Side-chain replacements in a nanobody against Protein yippee-like

The site on Protein yippee-like from Bilateria poses a mixed chemical problem: aliphatic and aromatic side chains lie among basic residues and exposed loop backbone, so a binder must cover nonpolar surface while satisfying the polar groups beside it. None of the binders described here was made or assayed, and all structures and binding effects are predictions.

Target sequence: MGRLFLEHLGGTRLFSCTNCDVFLTNRSELVSTRFTGATGRAFLFNKVVNLDFGEVQDRIMLTGRHMVRDVSCKKCKVKLGWMYEFATDESQRYKEGRVILERALITESEGFPENVVKNQETDTSPAVSSH

Starting nanobody (VHH): QVQLQESGGGLVQAGSSLRLACAATGSNFSEYDMGWYRQAPGKQRGMVAIILVLGFTSYADSVKGRFTISRDNAKNTVYLQMNSLKPEDTATYYCHAVDMDSYDPGFKRPEYWGQGTQVTVSS

Structure prediction before any mutation:
């Protein structure tokens, strides 16, 4: 079919889809680690890219009524979490427009450090020895 | 479990400042999202400010620019600096702590409340 257009936010601490390695977001977008989802711990992010969004769903929680959309990896279509569309309680409205990704479904990796340029010359490391 | 105790309330004139403190005792203060809520007579309890474990803050529109929430994990204390106080800020102010949040309808999130401190702002 057509080409898949993927975005990148940059940064030095990256999160990607565990299933297909597509980039999703970075540590500077992380708002909270104090959530749970179906697979356990879940993280709230200010901005996430390379997602498909499902239909709006109505959910009633102890903190009030919320409307959410499931989010899936744009490349591999694995469900990764949800986005908050609307919250009725003022204390919950900070979540609106923000995305939850479940910790078990994403992989954190190092990006390039912003200011780390060491010697251009080299250190030789021993070869990896065994399999 | 955590126990919360507010202090710093009182009677002040409009335009004054107050600083509320909420001291926490019990386990794991640094792992709680914290907040301040207020309730005036005849009204429902409403959010004033929240501060999450990672430092993100959010404020009610009615207090933005005048109130600042902060936390000191070493002292197990959350603060609310209230500047430019108005008579409409008169309320009982409550400290709030929550351990974990979830949007599974069956999840009961553990949350804790202080007993409240009265703030009265006269014109």

Numbering runs sequentially along each chain. Each variant was built on, and compared with, the best design up to that point, called the parent. All replacements were in the binder.

V53A, in CDR2, was predicted to bind better. Valine had rested against target R34, whereas alanine made no stable contact, and binder Y103 also lost touch with target M61. These losses do not explain the gain, but they suggest that the valine contact was dispensable. A53 was carried forward.

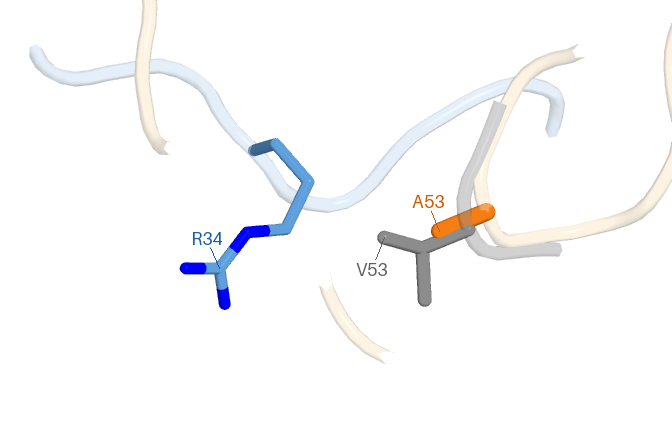
V53A near target R34, with the old side chain in gray, the new one in orange and the target in blue. Here and below, any dashes link polar atoms that lie close in one sampled model; some don't hold up in repeat predictions, and the text doesn't count them.

With I50P and L54R, both in CDR2, predicted affinity fell sharply. I50 had lain against target Y94, and L54 against target L30 and S32, but the variant could not be placed reliably on the target. Proline may have distorted the backbone, or arginine may have brought charge to a partly nonpolar patch. Neither was kept.

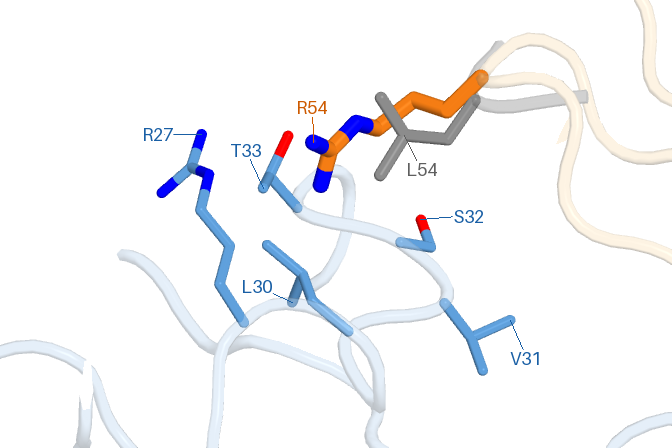
L54R with target R27, L30, V31, S32 and T33.

F56I in CDR2, combined with R109T in CDR3, made the modelled interaction much weaker. Phenylalanine had spanned target V31, Y94 and R98, while isoleucine reached only V31. Threonine gave up the arginine's contact with target T63 and merely grazed target L62. Binder L54, M100 and S102 lost contacts too, suggesting a wider loosening, and the parent was retained.

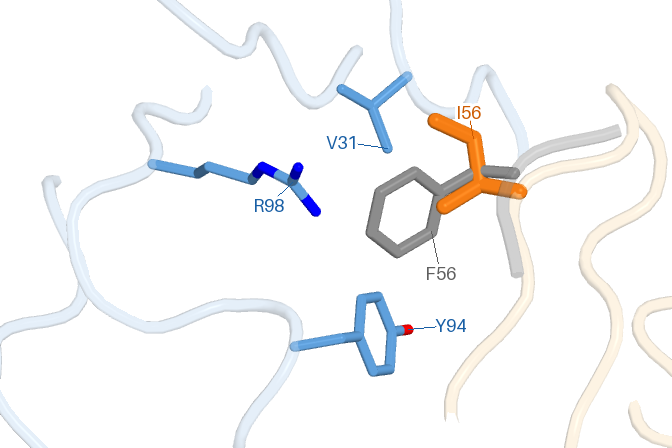
F56I with target V31, Y94 and R98.

The pairing of I50F with the CDR3 replacement S102P was predicted to be highly damaging and was dropped. Phenylalanine still met target Y94, but proline lost the serine's hydrogen bonds to target T36, including the one to its backbone. Proline has no donor group, which makes it a plausible cause, although I50F may have contributed.

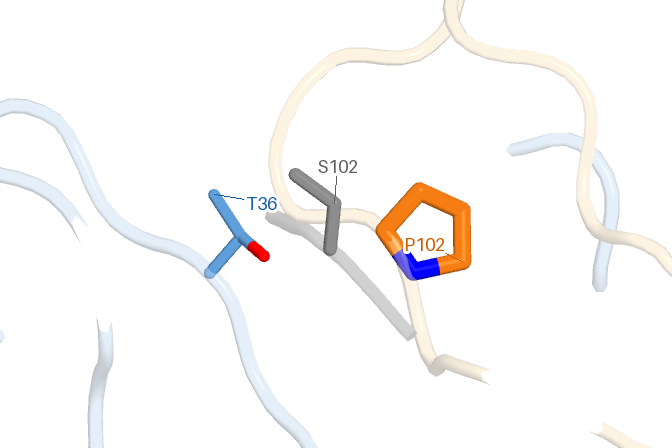
S102P beside target T36.

Predicted affinity decreased greatly for L52V in CDR2 together with D104T in CDR3. L52 had contacted target Y94, while D104 only brushed target M61. Shortening the leucine may have mattered more, but the variant gave no dependable model in which to check this, and it was set aside.

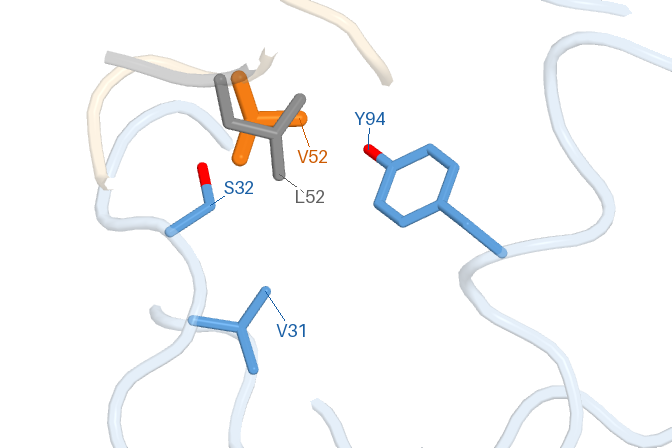
L52V with target V31, S32 and Y94.

A variant carrying S58L in CDR2 and S102L was predicted to bind far worse and was not kept. S58 had lain at the fringe of target Y94, and S102 had hydrogen-bonded to target T36. The variant's binding position was uncertain, though both replacements exchanged a small hydroxyl side chain for a bulkier one unable to form such bonds.

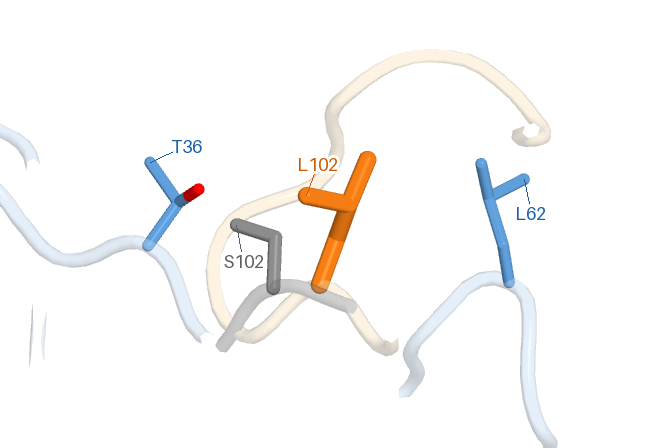
S102L with target T36 and L62.

Predicted affinity rose with D101E and Y103E, both in CDR3. E101 kept the aspartate's backbone hydrogen bonds with target R34 and T36 and its contact with target F35, but lost the salt bridge to target K95. That bridge passed to E103. Where tyrosine had touched target R59 and W82, this glutamate lay against target M61, W82 and Y84 and hydrogen-bonded to Y84. The new polar pairings may account for the gain, although the replacements were not separated. Both entered the parent.

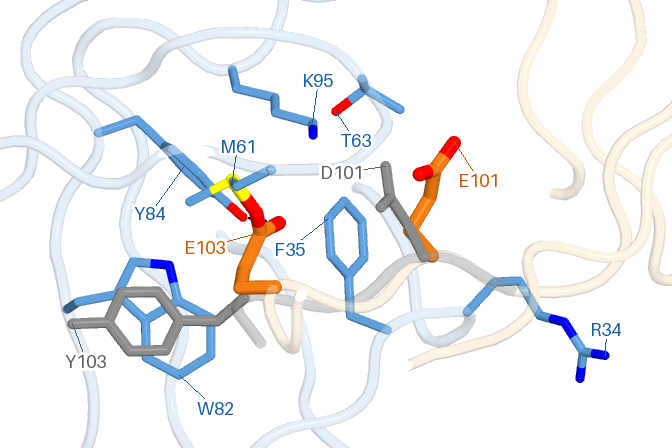
D101E and Y103E with target R34, F35, M61, T63, W82, Y84 and K95.

For F56L with E103Q, the modelled interaction got stronger. In this parent F56 touched only target V31, whereas leucine also reached target Y94 and R98. Glutamine gave up the glutamate's links to target M61, Y84 and K95, stayed against target W82 and formed a hydrogen bond to target R59. A negative charge at position 103 therefore appeared unnecessary. Either replacement could have supplied the benefit, and both were carried forward.

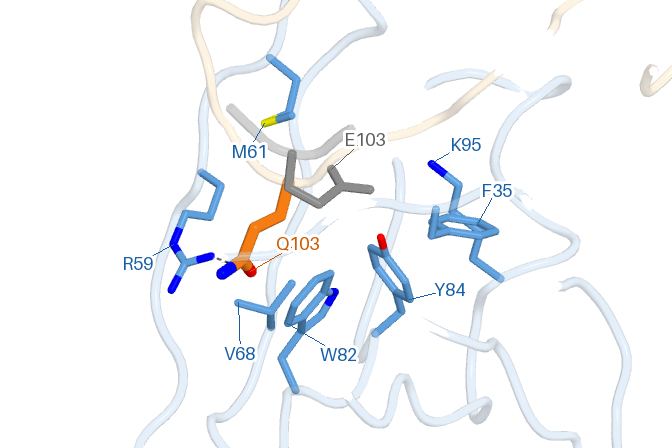
E103Q with target F35, R59, M61, V68, W82, Y84 and K95.

L54S together with the reversion L56F lowered predicted affinity steeply. The two leucines had covered target L30, V31, Y94 and R98, and without them no credible complex emerged. Serine offers little nonpolar surface to L30 and V31, but the returning phenylalanine may have shared the blame. The parent stood.

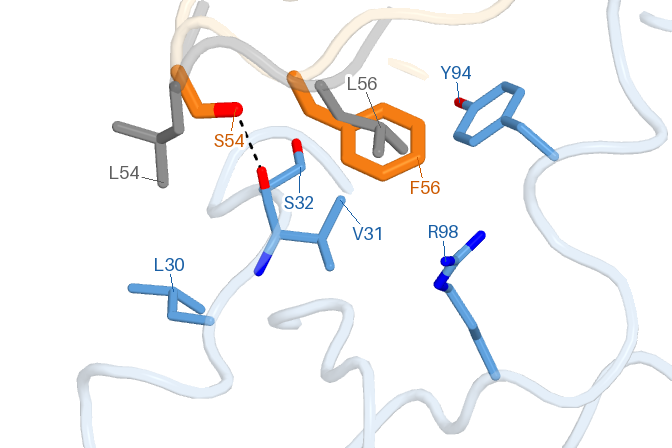
L54S and L56F with target L30, V31, S32, Y94 and R98.

S102K alone was predicted to be severely damaging and was discarded. Lysine lost the serine's hydrogen bond to target T36 and found no lasting partner. Binder M100 also parted from target F35 and T36, and binder E101 lost its backbone pairing with T36. Together with the proline and leucine variants, this suggested that a small hydroxyl side chain here helps seat the neighboring CDR3 residues.

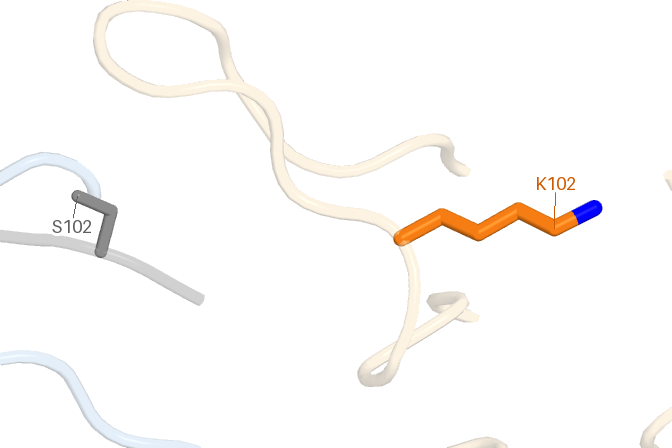
S102K, with the old binder superimposed on the new pose and no target residue near enough to be drawn.

D99E, in CDR3, was predicted to be tolerated, with essentially no change in affinity. Glutamate kept the hydrogen bond involving the backbone with target R34 but lost the salt bridge to it. That bridge thus seemed to contribute little, perhaps because binder E31 also paired with R34. D99 stayed in the parent.

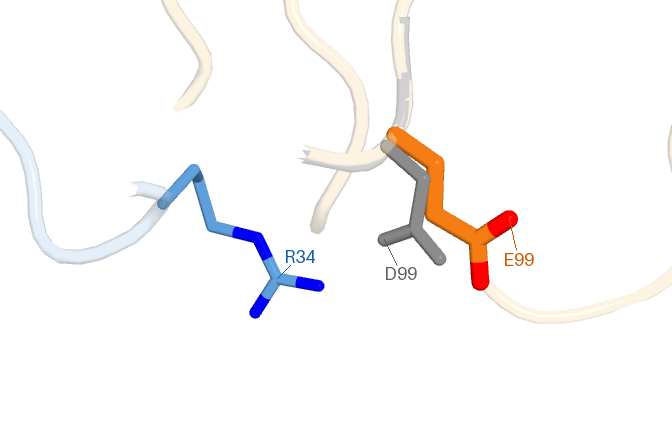
D99E beside target R34.

When L56F and E101D restored two starting residues, the variant was predicted to bind much worse. Phenylalanine met the same target residues as leucine. Aspartate kept the backbone pairing with target R34 and T36, the contact with target F35 and the salt bridge to target K95, which E101 had regained in this parent. A further hydrogen bond to T36 was lost, and binder S102 shifted its own bond to the T36 backbone. Such small changes do not readily explain so large an effect. L56 and E101 were retained.

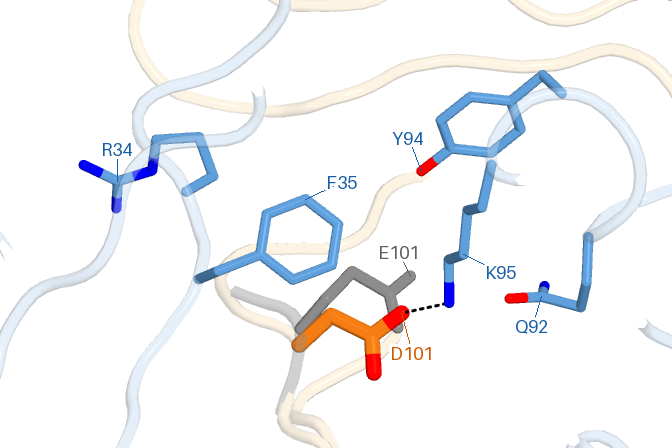
E101D with target R34, F35, Q92, Y94 and K95.

The single replacement L52H made the modelled interaction far weaker and was rejected. Histidine still contacted target Y94, but binder I50 left that tyrosine for target S91. The rigid, polar ring probably disturbed the joint fit of the two aliphatic side chains against Y94. The earlier valine variant was also consistent with a need for leucine's shape.

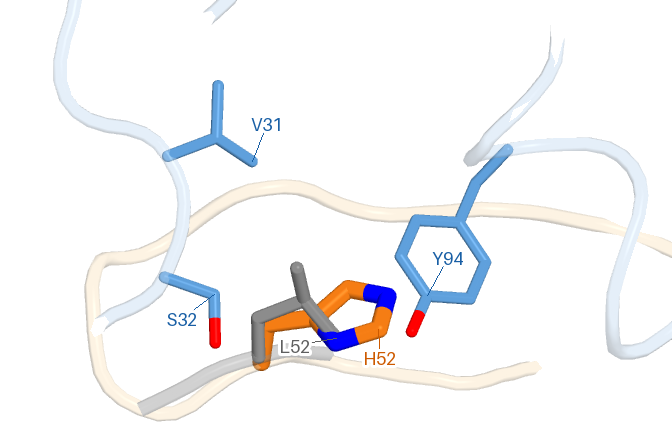
L52H with target V31, S32 and Y94.

With I50T and D99M, predicted affinity decreased substantially. Threonine no longer held target Y94, and methionine only skimmed target R34, losing both the hydrogen bond and the salt bridge. New contacts from binder E31 to target R34 and binder Q103 to target M61 evidently did not compensate. Since D99E had shed the bridge without cost, the other losses were likelier causes. The parent was unchanged.

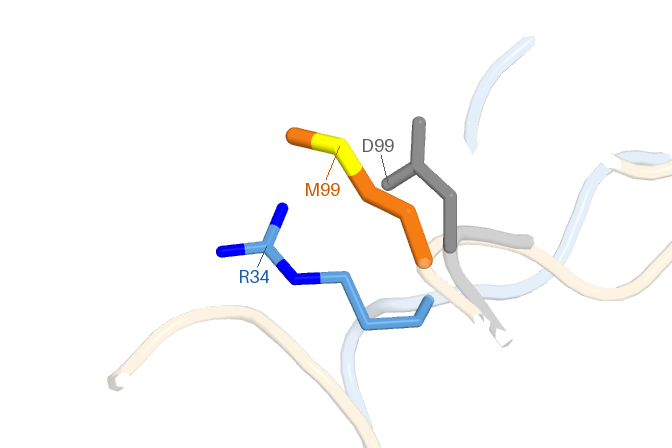
D99M beside target R34.

L54W by itself was predicted to bind far worse and was not adopted. Leucine had fitted against target L30 and V31, whereas the tryptophan variant had no trustworthy placement. With the arginine and serine variants, this suggested that position 54 needs moderate size as well as nonpolar character.

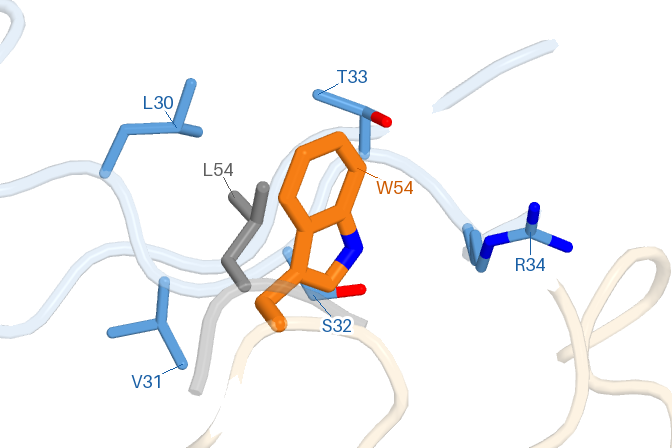
L54W with target L30, V31, S32, T33 and R34.

L56V and the CDR3 replacement M100E produced a large fall in predicted affinity. Valine, like isoleucine earlier, reached only target V31. Methionine had stretched across target R34, F35, T36 and R41, while glutamate made just a hydrogen bond to T36, and binder E101 and S102 each lost a bond to that residue. Despite the nearby arginines, an acid seemed a poor substitute for methionine's nonpolar surface, though its effect was not isolated. Both were dropped.

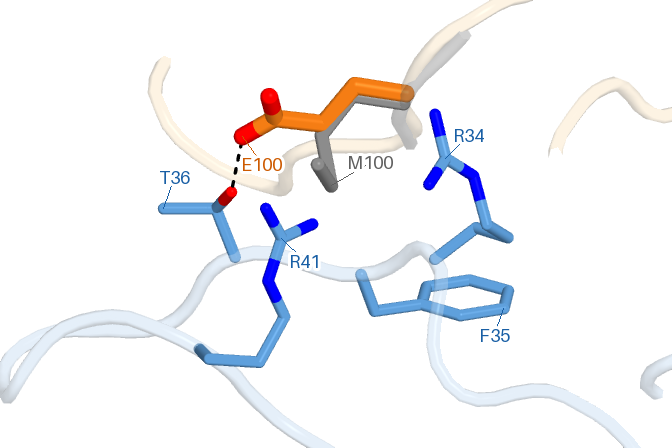
M100E with target R34, F35, T36 and R41.

Combining L56G with R109G was predicted to be strongly damaging. It removed the side chains that had met target V31, Y94 and R98 and target T63, respectively, and the complex could not be modelled with confidence. Lost contact surface and added backbone flexibility were both plausible reasons. The parent was kept.

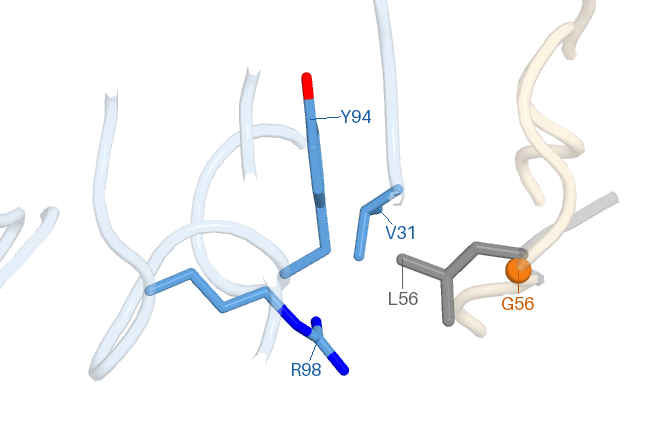
L56G with target V31, Y94 and R98, the variant superimposed on the earlier design's pose.

The best design overall carried V53A, F56L, D101E and Y103Q. It was predicted to bind far better than the starting nanobody, and its interface was modelled with confidence.

Final sequence: QVQLQESGGGLVQAGSSLRLACAATGSNFSEYDMGWYRQAPGKQRGMVAIILALGLTSYADSVKGRFTISRDNAKNTVYLQMNSLKPEDTATYYCHAVDMESQDPGFKRPEYWGQGTQVTVSS

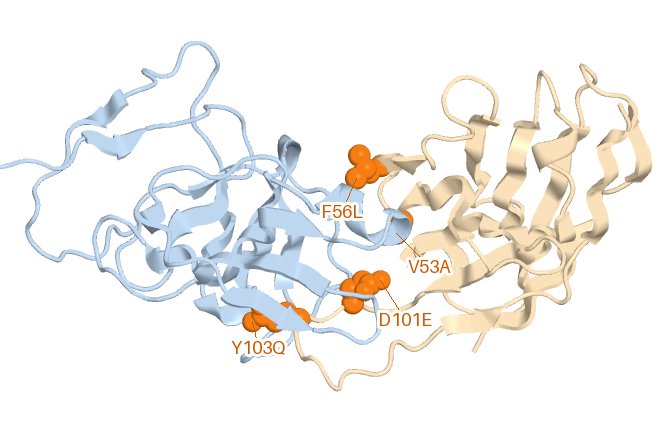
The whole final complex, with the target in pale blue, the binder in pale orange and side chains that differ from the start as orange spheres.

For this target, the predictions favored medium-sized aliphatic side chains in CDR2: I50 and L52 against target Y94, L54 against target L30 and V31, and L56 across target V31, Y94 and R98, with a small alanine at position 53. In CDR3 they favored M100 along the target loop around F35, E101 pairing with the backbone of target R34 and T36 and the charge of target K95, and S102 hydrogen-bonding to target T36. Polar Q103 suited target R59 and W82, either acid served at position 99 beside target R34, and R109 remained against target T63. The clearest changes to avoid, each examined alone, were histidine at 52, tryptophan at 54 and lysine at 102. Paired replacements argued less directly against shortened or β-branched side chains at 56, an acid at 100, and giving up I50 or R109.